# Mutating a minibinder against ribosomal protein uS8m

The target was uS8m from Saccharomycetales, a protein of the small mitochondrial ribosomal subunit.

Target sequence: MSLTKLGQTCAHLQNCSRVRMALTSIPYNKLHLKFAYNLYKNGFLTSLQKGSTKGPDVTPVEVTPDNIATRRLWLGMKYRENKPVLSTCRLVSKPSVRIILQVEELKKLCSGISVRLVKPLQPGELMLVRCGDDILEINEAIAKRRGGEVLCRVK

Starting minibinder, 89 residues: GPVERFKRFVLRYSIKSMTIVSKLEARVDKPFYRAMRAARRAGASRRVFRRIRRTRRRLYRPIYRIQNFLFRIYNRLFRMLLRLIRALQ

Structure prediction before any mutation:
Amino acid sequence: MSLTKLGQTCAHLQNCSRVRMALTSIPYNKLHLKFAYNLYKNGFLTSLQKGSTKGPDVTPVEVTPDNIATRRLWLGMKYRENKPVLSTCRLVSKPSVRIILQVEELKKLCSGISVRLVKPLQPGELMLVRCGDDILEINEAIAKRRGGEVLCRVK
Amino acid sequence: GPVERFKRFVLRYSIKSMTIVSKLEARVDKPFYRAMRAARRAGASRRVFRRIRRTRRRLYRPIYRIQNFLFRIYNRLFRMLLRLIRALQ
């Protein structure tokens, strides 16, 4: 799994919000699907659809090894009161400096305490943690008593 | 309008550039997963698995360079789009 690819995706989404795009896409892969699902579940997106390079699927298409390179995730960007719901999207853990925290350290971030130069969670902010094969919102990770790599923060 | 046309161009560029990278990755990953499967069936040593993974990493280096190059162009196009939007406000 490439943090470089996730970081470029985060920058892309932030850019799309700045220019008020209604619909955008990212490459289809497992990391991006879990990432986008968390954005959708937490109210940052209006829609999440599988598709091709030309647009969202009209009819269901099975993702296979032969077509995966051209498969996309199509994301509806969300706006309220003429402001983007997603305004910033940044990696926390970077290839050069990985940030892997225990549950107690995640609790500190939620309690307003900085950990290893990671600033605490802000109001309305989403922080995503990779726990094994799962990507969880930070409070979900704490509730399941799972630590992990702090991937990104979104507000 | 010119802003909408440029937005569409930047979107199309993003899709095409990401697709190029995905196709390059697939060309490396298909034989990689085939080799891993064959090595597992043959009961190969850890040394063999390490060599297969090392080969994948080496083949990914130029792909990362292409990905980063295309992303730098994307960033320049996006900055131009922002300047156009601000000039028309």

The site included a target helix carrying K5, Q8, H12, N15 and V19, and a neighboring surface formed by P27, T53, A69, R72 and W74. Binder helix 2 lay along the target helix, while helix 1 mainly covered the neighboring surface. All structures and binding changes were computed, and none was measured at the bench.

## Contacts along both binder helices

The M18I/Q67K/F78Y/L82P variant was predicted to be a far weaker binder than the starting design. Binder M18 had rested on target P27 and R72, Q67 on target Q8, and F78 on target N15, R18 and V19. No reliable pose emerged. Proline lacks the backbone NH that a helix uses, so L82P may have disrupted helix 2, but it was not tested alone.

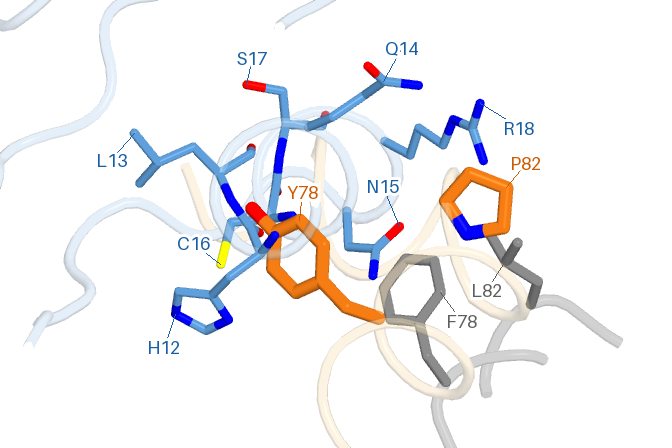
F78Y and L82P, laid onto the earlier pose near target H12, N15 and R18, with old side chains gray, new ones orange and target residues blue. Throughout, dashed lines are the polar contacts of just the one model drawn; only those that persist from model to model count as bonds in the text.

Predicted binding verdict for S14G/I15E/F78Y/L81W: much worsened. Binder I15 had packed against target T53 and W74, whereas glutamate met target H12 and hydrogen-bonded to T24. Binder Y78 kept only its packing on target N15, and binder K7 lost its hydrogen bond to the target V19 backbone. Lost nonpolar packing plausibly outweighed the new contacts.

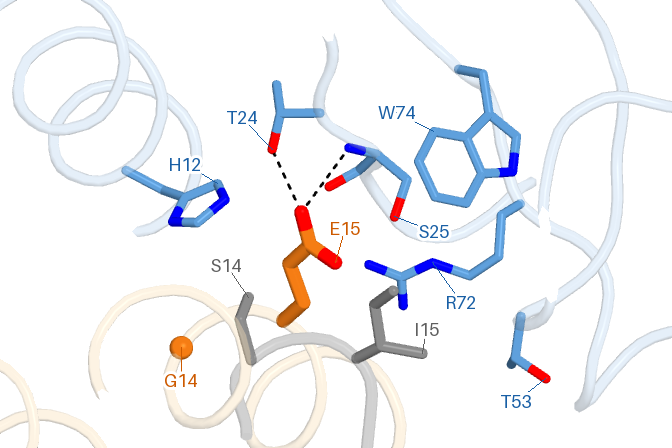
I15E and S14G, with target H12, T24, T53 and W74.

The I15K/M18H/E25N variant was expected to leave the binder much less able to bind. It could not be placed with confidence, so its contacts were unknown. The mutations made two hydrophobic packing residues polar and removed the charge that had paired binder E25 with target K5, any of which could have hurt.

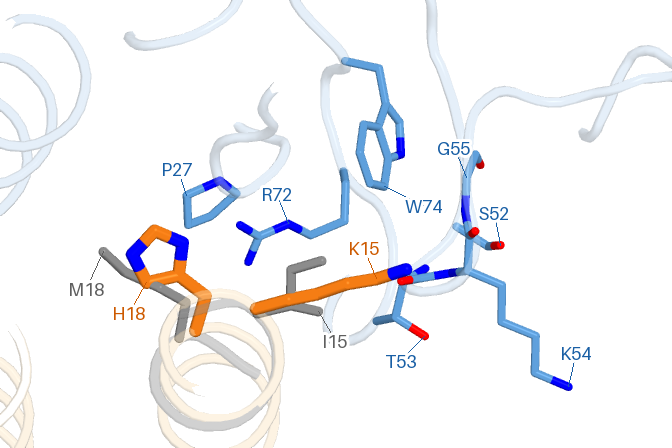
M18H and I15K, laid onto the earlier pose near target P27, T53, R72 and W74.

## Helix 1 and the surface around target A69

The R8Q variant's predicted affinity increased, and it became the running best. Neither arginine nor glutamine at binder position 8 made lasting contact with the target, so the contacts did not explain the gain.

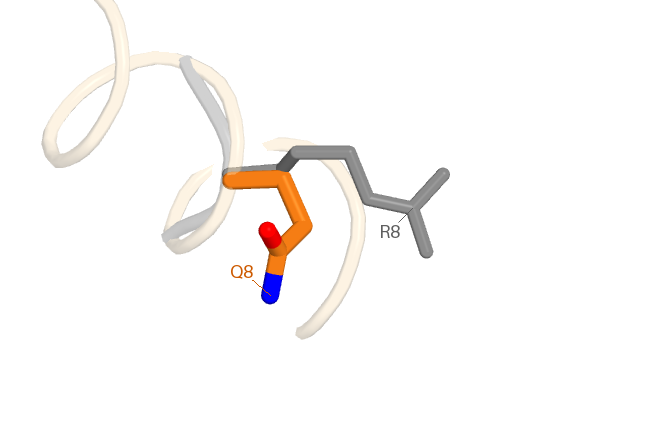
R8Q in the binder, with no target residue near enough to draw.

The S22N variant was about level with the running best in modelled binding and was not kept. Asparagine preserved serine's packing on target A69 and added a hydrogen bond to target K5. Binder N68 lost its bond to target Q8, perhaps offsetting that addition.

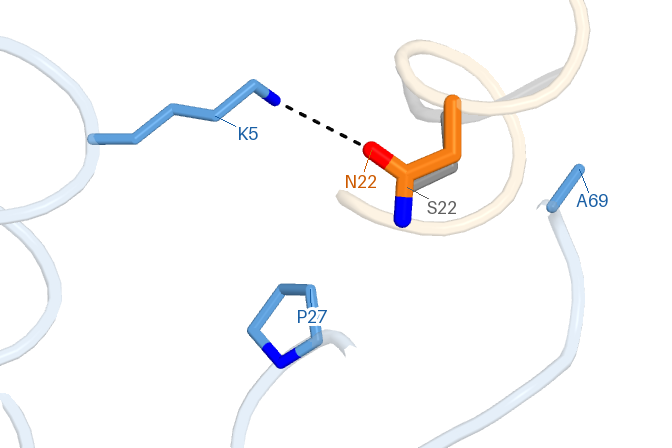
S22N, with target K5, P27 and A69.

Computed verdict on S22D/L81V/L82Q: binding worsened. Binder D22 formed a salt bridge with target K5, V81 still met target V19, and position 82 remained marginal. Binder L11 gained packing on target T24, but the contacts from binder K30 to target P65 and binder N68 to target Q8 disappeared. A new salt bridge was not enough to carry the set.

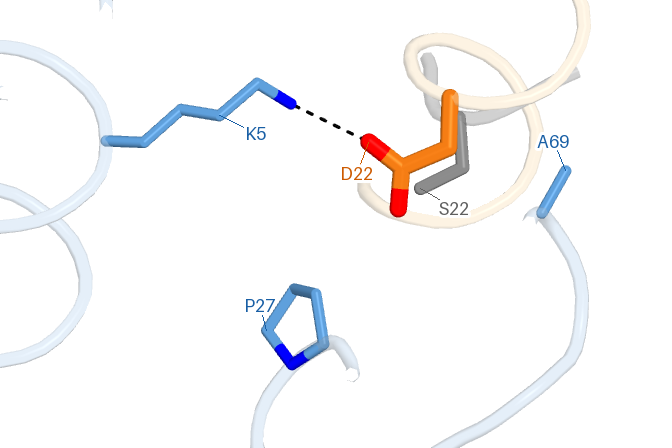
S22D, with target K5, P27 and A69.

The S22N/F32Y/Y64D/L70F variant was expected to leave the binder better able to bind, and all four mutations joined R8Q in the running best. Binder Y64 had only grazed target S2, whereas D64 formed a salt bridge with target K5. Binder N22 packed against target P27 as well as A69, while positions 32 and 70 stayed off the interface. Since S22N alone had changed little, the new charge pair was a plausible but unisolated cause.

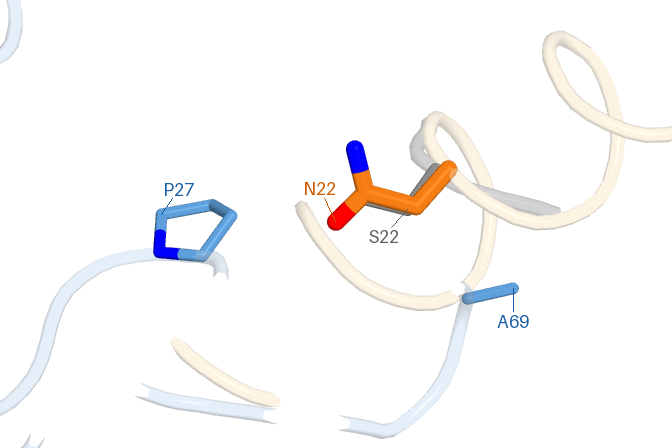
S22N, with target P27 and A69.

## The central packing and its rim

The I15L/Q67E/F78Y variant's computed affinity decreased sharply. Binder I15 had touched target T53, R72 and W74, but leucine reached only T53. Binder E67 made a salt bridge with target K5, and Y78 retained packing on target N15 and V19. Side-chain shape at position 15 may have mattered, although a cost from the other mutations could not be excluded.

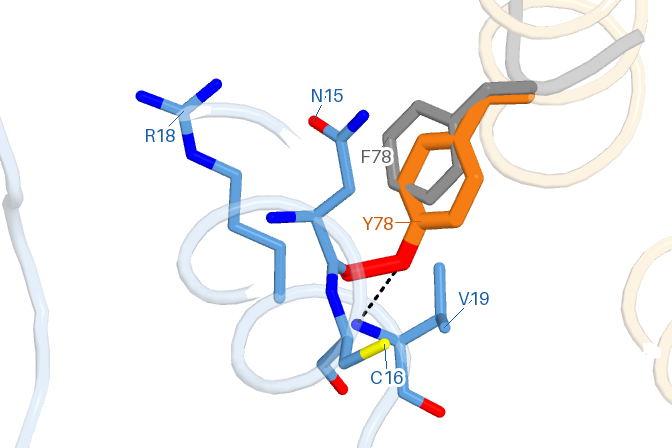
F78Y, with target N15, C16, R18 and V19.

The A26Y variant was predicted to be a weaker binder than the running best. Alanine had only brushed target A69, while tyrosine lay against target P65 and I68, and binder F71 gained contact with target A11. These added contacts did not account for the decline.

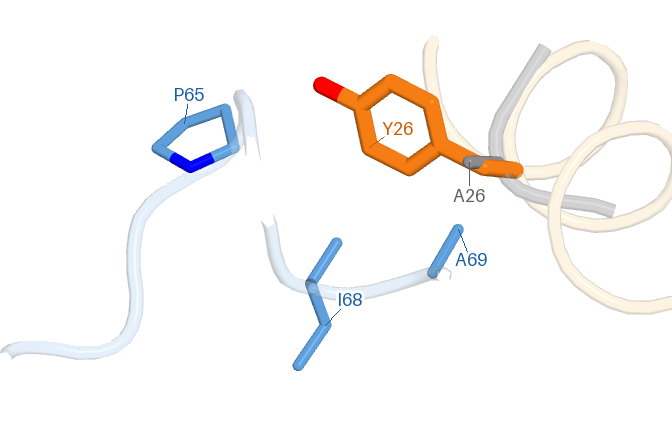
A26Y, with target P65, I68 and A69.

Predicted binding verdict for I15A/E25D/N68M/I85S: much worsened. No dependable pose was found. The mutations trimmed binder I15 over target W74 and binder I85 over target V19, shortened the acid paired with target K5, and removed an amide bonded to target Q8. Their separate costs were unknown.

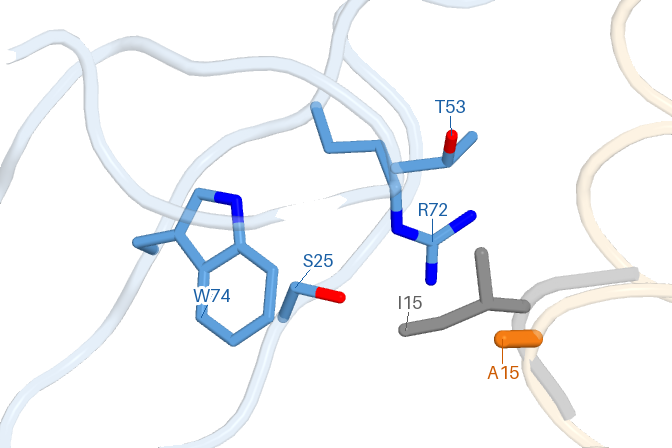
I15A, with target S25, T53, R72 and W74.

The N22L/F71N/L81Y variant was expected to bind far less well, and its placement was uncertain. Binder N22 had sat against target P27 and A69, F71 against target Q8, and L81 against target V19. Exchanging the broad ring of F71 for a small amide was one possible cause.

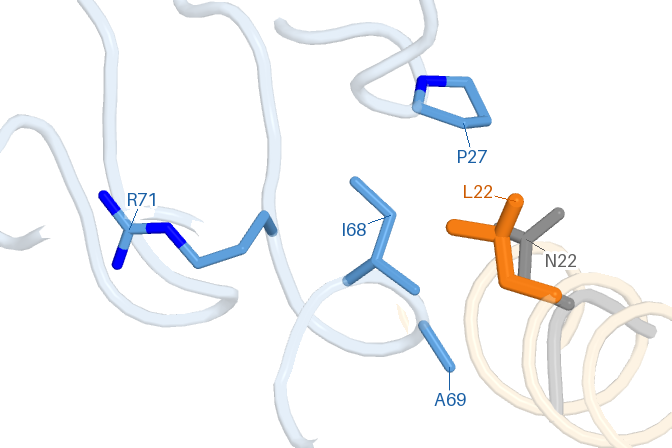
N22L, laid onto the earlier pose near target P27, I68, A69 and R71.

The K7R/F71L/F78W variant's modelled affinity fell steeply, again without a trustworthy pose. Binder K7 had bonded to the target V19 backbone, while F71 and F78 lay along the target helix. Each mutation preserved charge or hydrophobic character, suggesting that size and shape mattered for at least one of these positions.

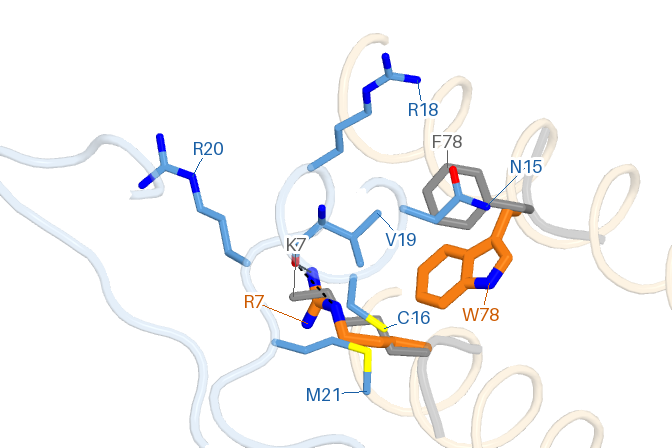
F78W and K7R, with target N15, R18, V19, R20 and M21.

The N22R/F71I/L82G variant was computed to be a far weaker binder than the running best. Binder R22 added hydrogen bonds to the backbone of target Y28, I68 and R71, and I71 still met target Q8. However, the pose shifted, and binder K7, I15 and M18 lost packing on target V19, R72 and P27, respectively. The new bonds may have come at the expense of the wider fit, and glycine may have loosened helix 2.

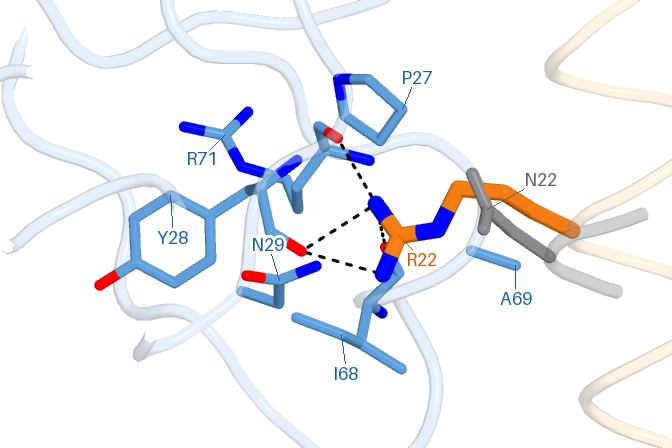
N22R, with target P27, Y28, I68, A69 and R71.

Modelled verdict on I15Y/T19H/F78H: binding worsened greatly. The complex was too uncertain to read. Bulkier residues at binder positions 15 and 19 may have crowded the surface around target T53, while histidine offered target V19 a more polar partner than binder F78 had.

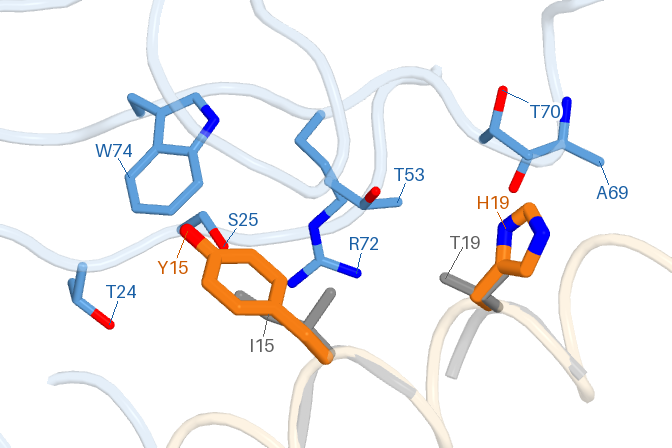
I15Y and T19H, laid onto the earlier pose near target T53, A69, R72 and W74.

## Along the target helix

The A26Y/R37E/Y74E variant was expected to leave the binder better able to bind, and it became the running best. Binder E74 kept tyrosine's hydrogen bond to target H12 but gave up its packing there and its bond to target N15. Binder Y26 again met target P65 and I68, and position 37 had no persistent contact. Binder K7 gained a bond to the target R20 backbone while losing packing on V19, and binder V10 reached target M21.

Because A26Y alone had hurt, the gain presumably depended on one or both glutamates. Both proteins were rich in basic residues, so reduced charge repulsion was a possible reason.

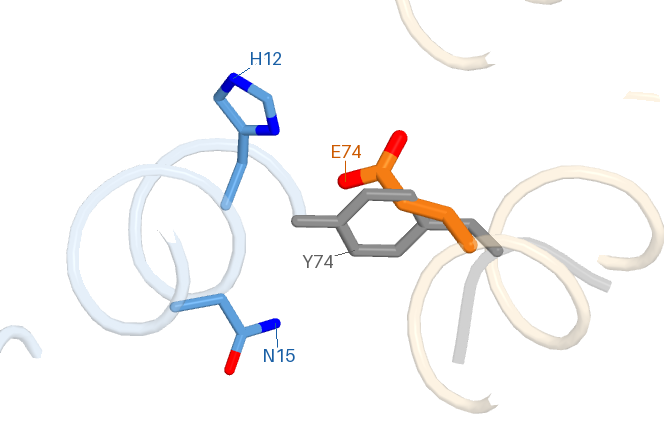
Y74E, with target H12 and N15.

The N22D/F49K/Q67M variant's predicted affinity was roughly maintained, and it was not carried forward. Binder D22 gained a salt bridge to target K5 as binder D64 lost its own. Binder M67 replaced hydrogen bonds with packing on target T4, K5 and Q8, and position 49 stayed clear of the target. These exchanges may have balanced out.

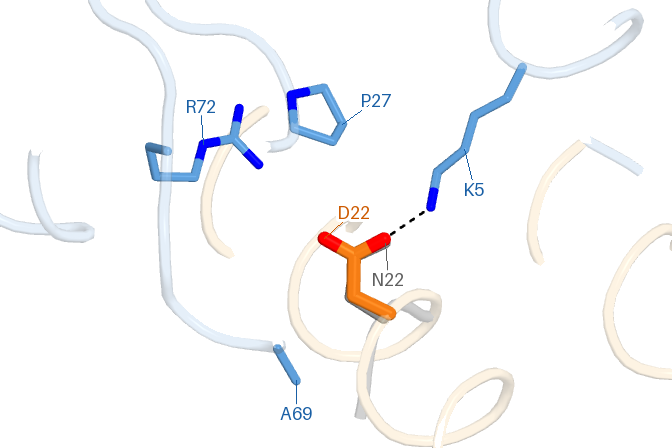
N22D, with target K5, P27, A69 and R72.

The T19R/F71V/F78G variant was predicted to be a weaker binder than the running best. Binder R19 brought a positive charge near target R72, and V71 met target G7 and Q8 instead of Q8 and A11. Glycine replaced the broad packing of binder F78 with a backbone hydrogen bond to target R18. The pose moved, and binder K7 lost its bonds to the target backbone. Repulsion and lost aromatic packing were both plausible costs.

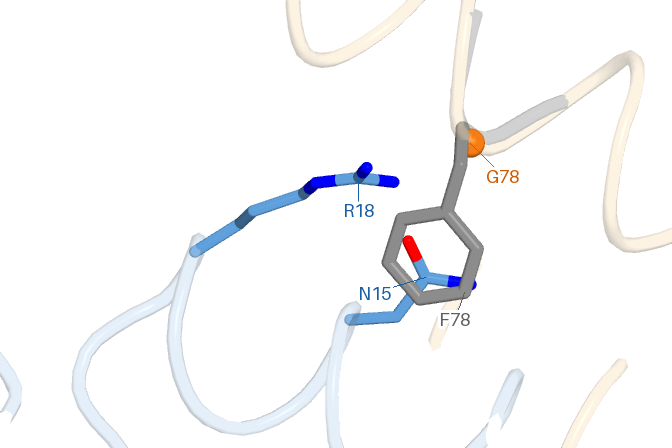
F78G near target N15 and R18, with the old binder laid onto the new pose.

## The interface as a whole

The overall best design carried R8Q/S22N/A26Y/F32Y/R37E/Y64D/L70F/Y74E. It was predicted to bind far better than the start, with a confidently modelled interface.

Final sequence: GPVERFKQFVLRYSIKSMTIVNKLEYRVDKPYYRAMEAARRAGASRRVFRRIRRTRRRLYRPIDRIQNFFFRIENRLFRMLLRLIRALQ

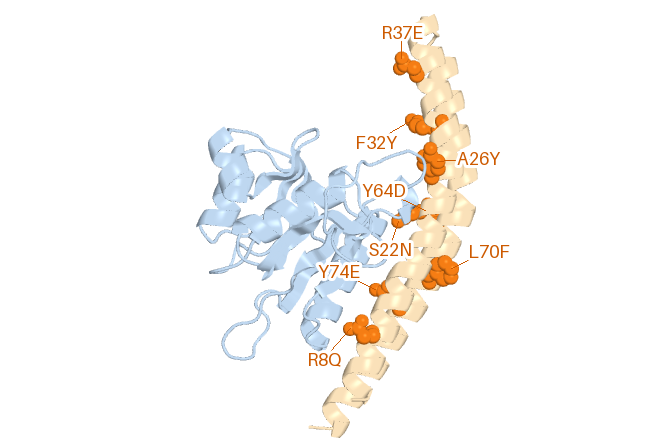
The final complex, with the target pale blue, the binder pale orange and side chains that differ from the start as orange spheres.

The predictions favored keeping the binder's central packing: isoleucine at 15 against target T53, R72 and W74, phenylalanine at 71 against target Q8 and A11, and phenylalanine at 78 around target N15 and V19. Every variant that altered these fared worse, even with similar side chains, although each also carried other mutations. Nonpolar binder residues completed the surface, with M18 on target P27 and L81, L82 and I85 on target V19.

Around that center, the favored binder had K7 bonded to the target backbone, acids at 25 and 64 facing target K5, amides at 67 and 68 facing target Q8, and E74 on target H12. Binder position 22 tolerated small polar residues. The predictions argued against sets that reshaped the central side chains, put proline or glycine in a helix, or placed arginine beside target R72. They favored preserving the central fit while adjusting polarity and charge at its edges and beyond.